Mutating a nanobody against the transcriptional regulator YqjI

The starting design was this nanobody: QLQLVESGGGLVQAGGSLRLSCTASGSTTFMGWFRQGPGKEREFVAVIDVSDGSTYYVDSVKGRFTISRDNAKNTLYLQMNSLKSEDTAVYYCAAEASSPPGVMYWGKGTRVTVSS

Its target was YqjI from Bacillota, or possibly one domain of it: MKIQENLKRGMTELLILHLLKEDDMYGYQLTQELEKRSEGLFILKEGTMYPSLYRLIDKGMISDRKELIGKRRVRVYYHIEQAGIEYLDAIYGEYLSITEGIHKILNYTGE

Predicted starting complex, target first:
Amino acid sequence: MKIQENLKRGMTELLILHLLKEDDMYGYQLTQELEKRSEGLFILKEGTMYPSLYRLIDKGMISDRKELIGKRRVRVYYHIEQAGIEYLDAIYGEYLSITEGIHKILNYTGE
Amino acid sequence: QLQLVESGGGLVQAGGSLRLSCTASGSTTFMGWFRQGPGKEREFVAVIDVSDGSTYYVDSVKGRFTISRDNAKNTLYLQMNSLKSEDTAVYYCAAEASSPPGVMYWGKGTRVTVSS
């Protein structure tokens, strides 16, 4: 496991919920938006996103809907639920608080 | 076009074990097991990250089922232990192919019947 991947893992749910607050998306769209908006700094590895998506579905934070494209072939769109919007606001607040704390530690001068 | 071949279903007594297998014909970005019980909607059972092996299970199977993958063979497994009558369902392998992106494929399913 690379250091870079450990740091990214904690943020995946936050970023997924943020994107879905703007529009329903399917899995590939989510990965493309993360890469595009981060200018290449946030690239999800193949398959990394799906455990997070199913965790969010299990918690009731998002739902899915299937769009049939052929025999046993579907496109799965994800949709943020009200509980997911509330969760997003909460974890973003915690992220800001933790980030501020980390910054104070790293820049500590004793003053 | 991605093809998925499932095997391992059958009739088993409560408390018993079964192992399901699913072989994919090509490269995948996602693999998982889903099931559909009598009169119920299809639900997820377990998923696995193809790249680092991390997993997520529905609560009702945690501690009893183990998902794993053989990357060299493109084969997904589901070890099912301590089976209960509630586990009776058709089990489906699902996978997202690398091309075309964003399309999920399902197999034909394999039946698991747990008798009391």

All structures and outcomes here were computed rather than measured, so they may be mistaken. Numbering is sequential along each chain and follows no antibody scheme.

The nanobody laid Phe30, Phe34, Phe44, Val47 and Tyr56 against a helical target surface around Tyr50, Pro51 and Tyr54. Binder Met104 and Trp106 paired backbone to backbone with target Val74 and Arg72, in an arginine-rich stretch. Each round mutated the reference, meaning the best design so far, and was compared with it.

1. Lysine in place of Phe30, asparagine in place of Tyr56 and phenylalanine in place of Tyr105 were predicted to diminish binding sharply. No reliable pose emerged. The rings at 30 and 56 had both touched target Tyr54, so losing them plausibly hurt, though no mutation was isolated.

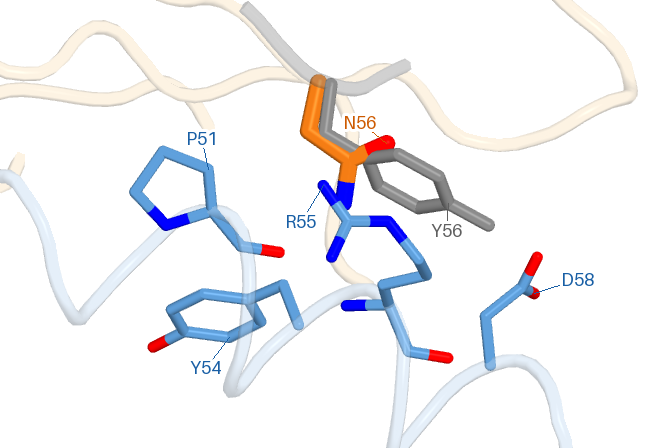
Asparagine (orange) in place of Tyr56 (gray), laid onto the earlier pose, with target Pro51, Tyr54, Arg55 and Asp58 (blue). Dashes in these pictures mark polar contacts in a single prediction; the discussion ignores those that don't recur across predictions.

2. Tryptophan in place of Val103 underperformed in silico. Valine had rested against target Ile69 and Arg73, whereas the variant could not be placed with confidence. The bulky indole may not have fitted there.

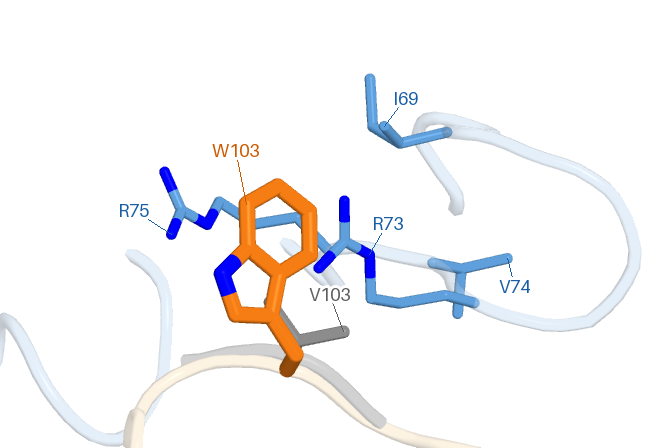
Tryptophan in place of Val103, with target Ile69 and Arg73.

3. Aspartate in place of Pro100 was predicted to boost binding and was kept. Proline had made no lasting contact, while aspartate formed a salt bridge with target Arg73. That charge pairing probably outweighed losses elsewhere, including binder Asp49's hydrogen bond to the target backbone.

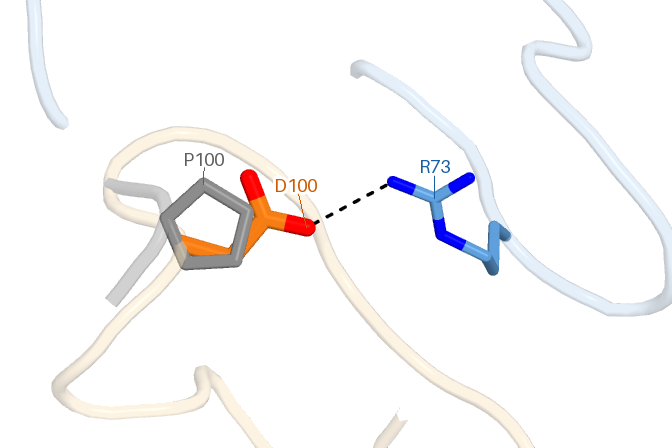
Aspartate in place of Pro100, with target Arg73.

4. With serine in place of Asp49, the nanobody was predicted to bind better and became the reference. Aspartate had merely touched target Gly47. Serine hydrogen-bonded to the backbone of target Gly47 and Thr48 and packed against Pro51, suggesting that a small hydroxyl suited this close approach better than a carboxylate.

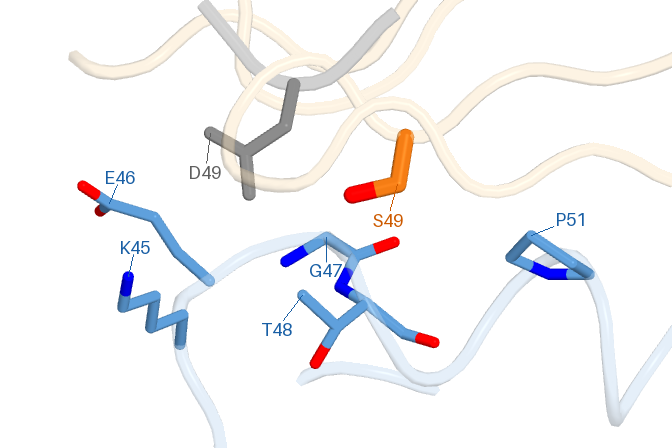
Serine in place of Asp49, with target Gly47, Thr48 and Pro51.

5. Arginine in place of Tyr105 was predicted to be very harmful. Packing against target Arg73 survived, but tyrosine's hydrogen bond to it vanished. The new positive charge sat near target Arg72 and Arg73, making repulsion the likely cause.

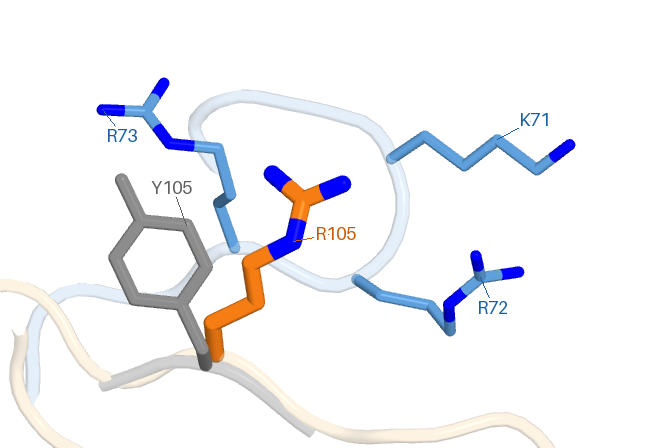
Arginine in place of Tyr105, with target Lys71, Arg72 and Arg73.

6. Leucine in place of Tyr56, glycine in place of Glu96 and phenylalanine in place of Tyr105 underperformed badly in silico. Their respective hydrogen bonds to target Asp58, Tyr50 and Arg73 disappeared, and the pose shifted. Leucine no longer reached target Tyr54 or Arg55, and glycine made no stable contact. Thinner coverage of the helix probably mattered, but the blame could not be divided.

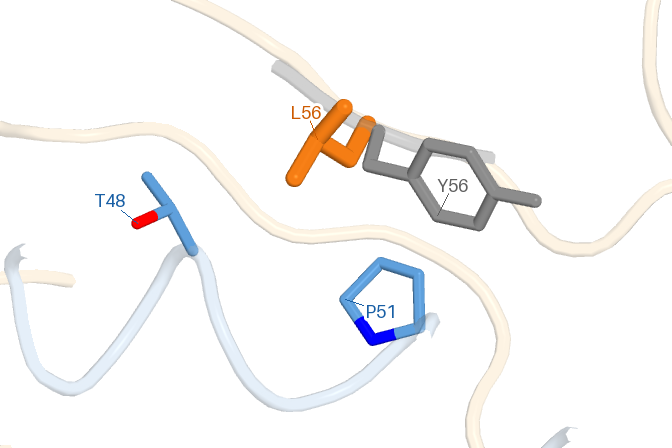
Leucine in place of Tyr56, the old binder laid onto the new pose, with target Thr48 and Pro51.

7. Methionine in place of Phe30, leucine in place of Pro101 and tyrosine in place of Met104 left predicted binding about level, so the reference stood. Residue 30 lost target Tyr54, while leucine added target Glu46. The new tyrosine reached target Tyr50 and hydrogen-bonded to Tyr54 and Tyr78. The contacts did not show why these additions brought no gain.

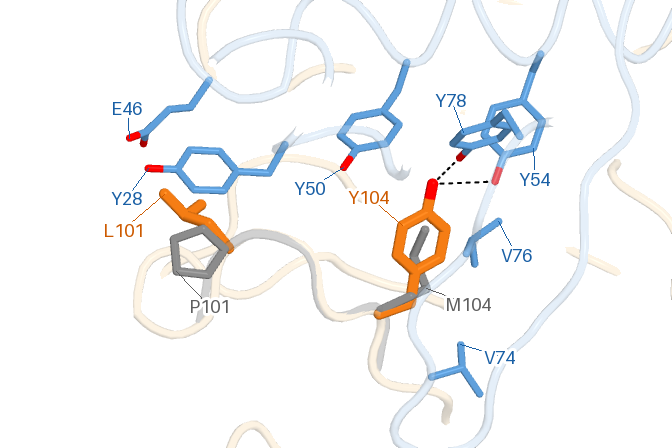
Tyrosine in place of Met104 and leucine in place of Pro101, with target Tyr28, Glu46, Tyr50, Tyr54 and Tyr78.

8. Lysine in place of Gly102 was predicted to diminish binding. It kept the backbone hydrogen bond to target Arg75 and added packing on target Tyr26 and Tyr28, but binder Asp100 lost its salt bridge. Adding a side chain may have distorted the loop.

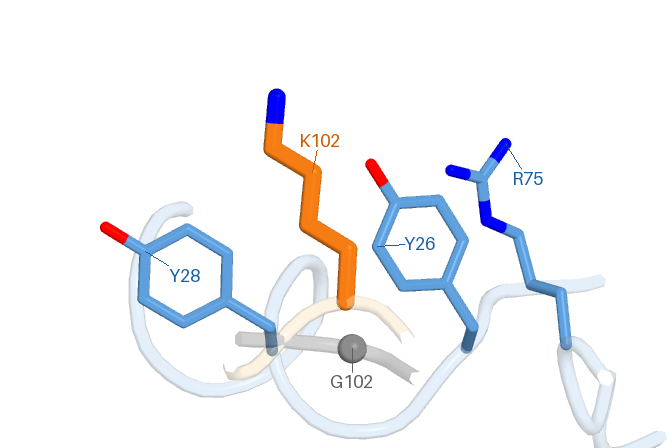
Lysine in place of Gly102, with target Tyr26, Tyr28 and Arg75.

9. Isoleucine in place of Thr55, isoleucine in place of Glu96 and phenylalanine in place of Met104 outperformed the reference in silico, and all were carried forward. Residue 55 still only grazed target Pro51. Residue 96 lost its hydrogen bond to target Tyr50 but stayed against the ring. Phenylalanine joined it there while retaining target Val74 and Val76. A more hydrophobic enclosure of that tyrosine could explain the joint gain.

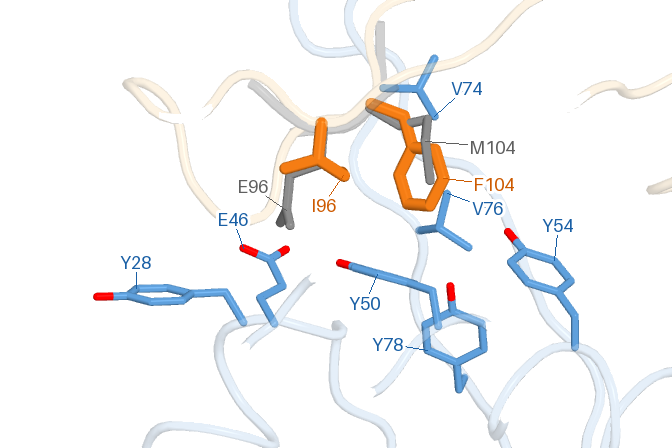
Phenylalanine in place of Met104 and isoleucine in place of Glu96, with target Tyr50, Val74 and Val76.

10. A variant with glycine in place of Ser54, proline in place of Asp100 and aspartate in place of Gly102 was predicted to bind worse. Residue 54 remained marginal. The new aspartate formed a salt bridge with target Arg75, but residue 100's bridge to target Arg73 was lost, as was the backbone hydrogen bond that Gly102 by then made to target Glu46. The exchange apparently did not pay.

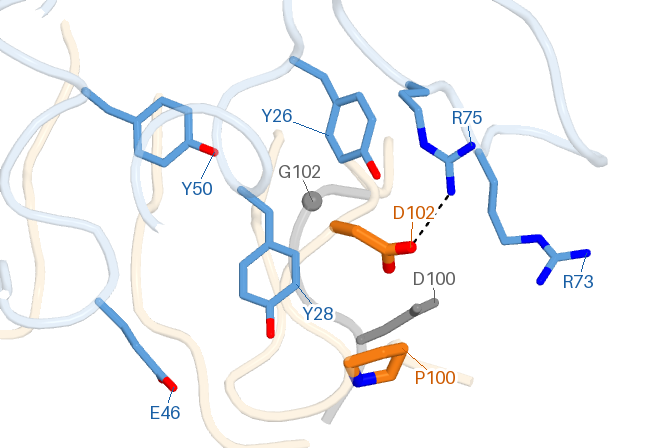
Aspartate in place of Gly102 and proline in place of Asp100, with target Glu46, Arg73 and Arg75.

11. Phenylalanine in place of Gly102 was predicted to be harmful. It leaned on target Tyr26 and Tyr28 but gave up the backbone bond to target Glu46. Basic, acidic and aromatic replacements had all appeared in losing variants, suggesting that the loop needed glycine's small size or backbone freedom.

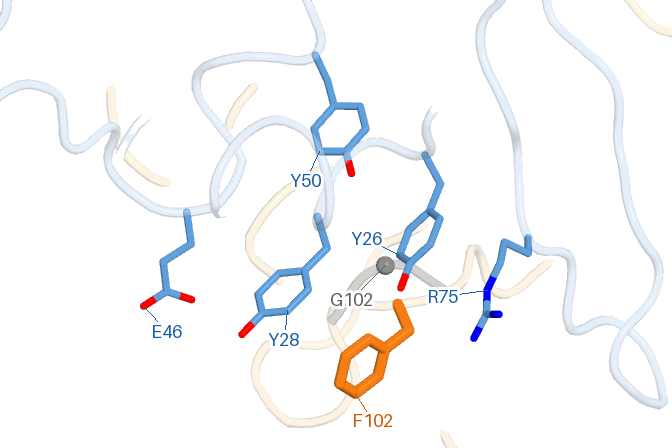
Phenylalanine in place of Gly102, with target Tyr26, Tyr28 and Glu46.

12. Valine in place of Phe30 was predicted to be harmless, though it was not adopted. It held target Tyr50 and let go of Tyr54, as methionine had. Other binder residues perhaps covered the latter well enough.

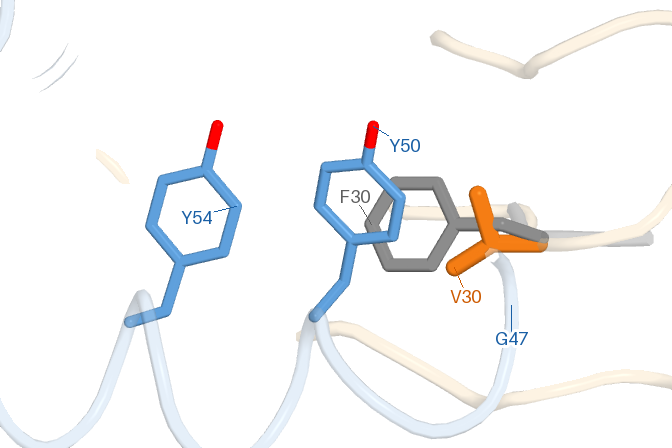
Valine in place of Phe30, with target Gly47, Tyr50 and Tyr54.

13. With glycine in place of Phe104, the design was predicted to bind worse. Backbone pairing with target Val74 persisted, but packing against target Tyr50, Val74 and Val76 went. This implied that the side chain contributed in its own right.

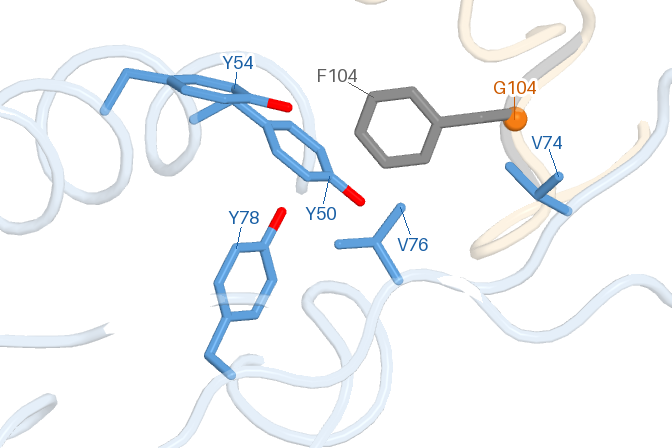
Glycine in place of Phe104, with target Tyr50, Val74 and Val76.

14. Leucine in place of Tyr105 made little difference in silico and was not kept. It lay against target Arg72, abandoning tyrosine's packing and hydrogen bond with target Arg73. That bond therefore looked dispensable, which pointed to charge as the trouble in round 5.

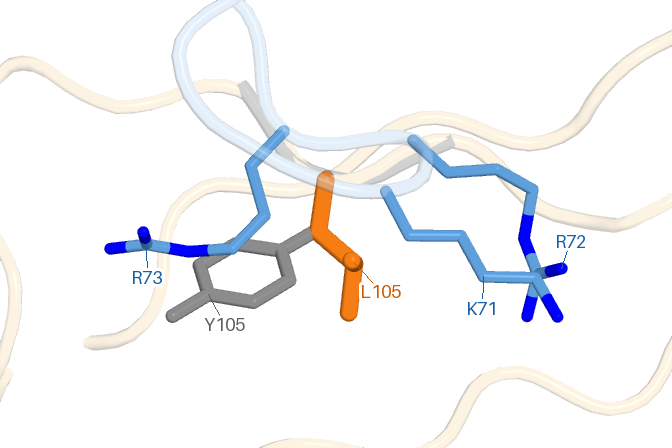
Leucine in place of Tyr105, with target Lys71, Arg72 and Arg73.

15. Arginine in place of Ile96 was predicted to diminish binding greatly. It still packed on target Tyr50, and even added a hydrogen bond to it and a salt bridge to target Glu46. However, binder Val47, Ser49 and Phe104 each lost contacts. Crowding, or the cost of burying a long charged side chain, may have outweighed the new bonds.

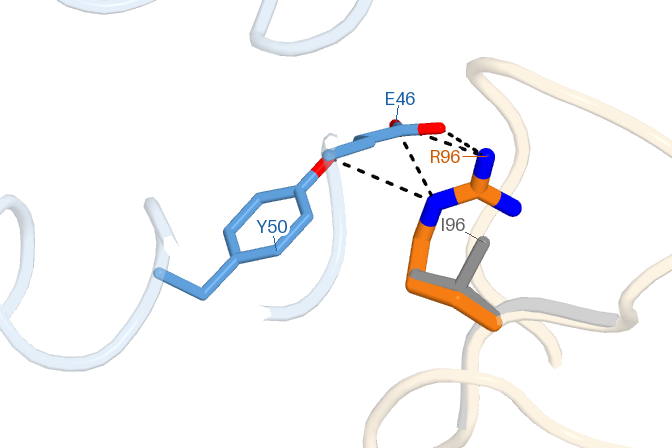
Arginine in place of Ile96, with target Glu46 and Tyr50.

16. Alanine in place of Ser54 was predicted to be neutral, leaving the reference unchanged. Serine had only brushed target Thr48 and Pro51. Alanine settled against that proline, probably too small a contact to matter.

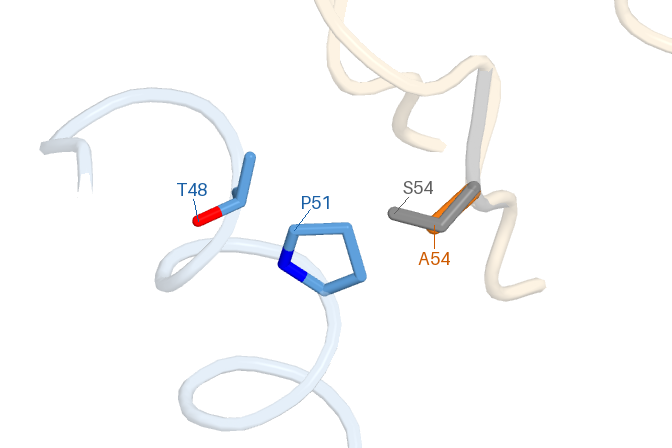
Alanine in place of Ser54, with target Thr48 and Pro51.

The best design came from round 9, carried Ser49, Ile55, Ile96, Asp100 and Phe104, and was predicted to bind far better than the start, with a confidently modelled interface: QLQLVESGGGLVQAGGSLRLSCTASGSTTFMGWFRQGPGKEREFVAVISVSDGSIYYVDSVKGRFTISRDNAKNTLYLQMNSLKSEDTAVYYCAAIASSDPGVFYWGKGTRVTVSS

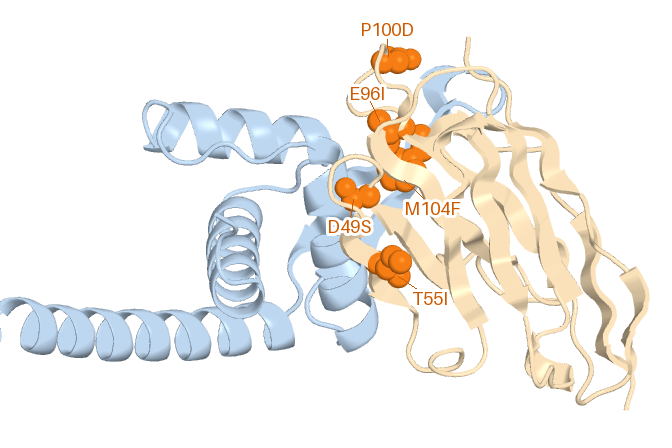
The final complex, with the target pale blue, the binder pale orange and the mutated side chains as orange spheres.

Overall, the predictions favored hydrophobic cover over target Tyr50, Pro51 and Tyr54. On the binder, that meant aromatics at 34, 44, 56 and 104, Val47, Ile96 and a nonpolar residue at 30, although 34, 44 and 47 were never varied. They also favored a small hydroxyl at binder position 49, an acid at 100 facing target Arg73, and backbone pairing through binder residues 104 and 106. Binder positions 30, 54 and 105 tolerated some uncharged replacements. The changes to avoid were arginine at 96 or 105, a side chain at 102, tryptophan at 103 and removal of the side chain at 104. Replacing Tyr56 also looked risky, though it was only tried alongside other mutations.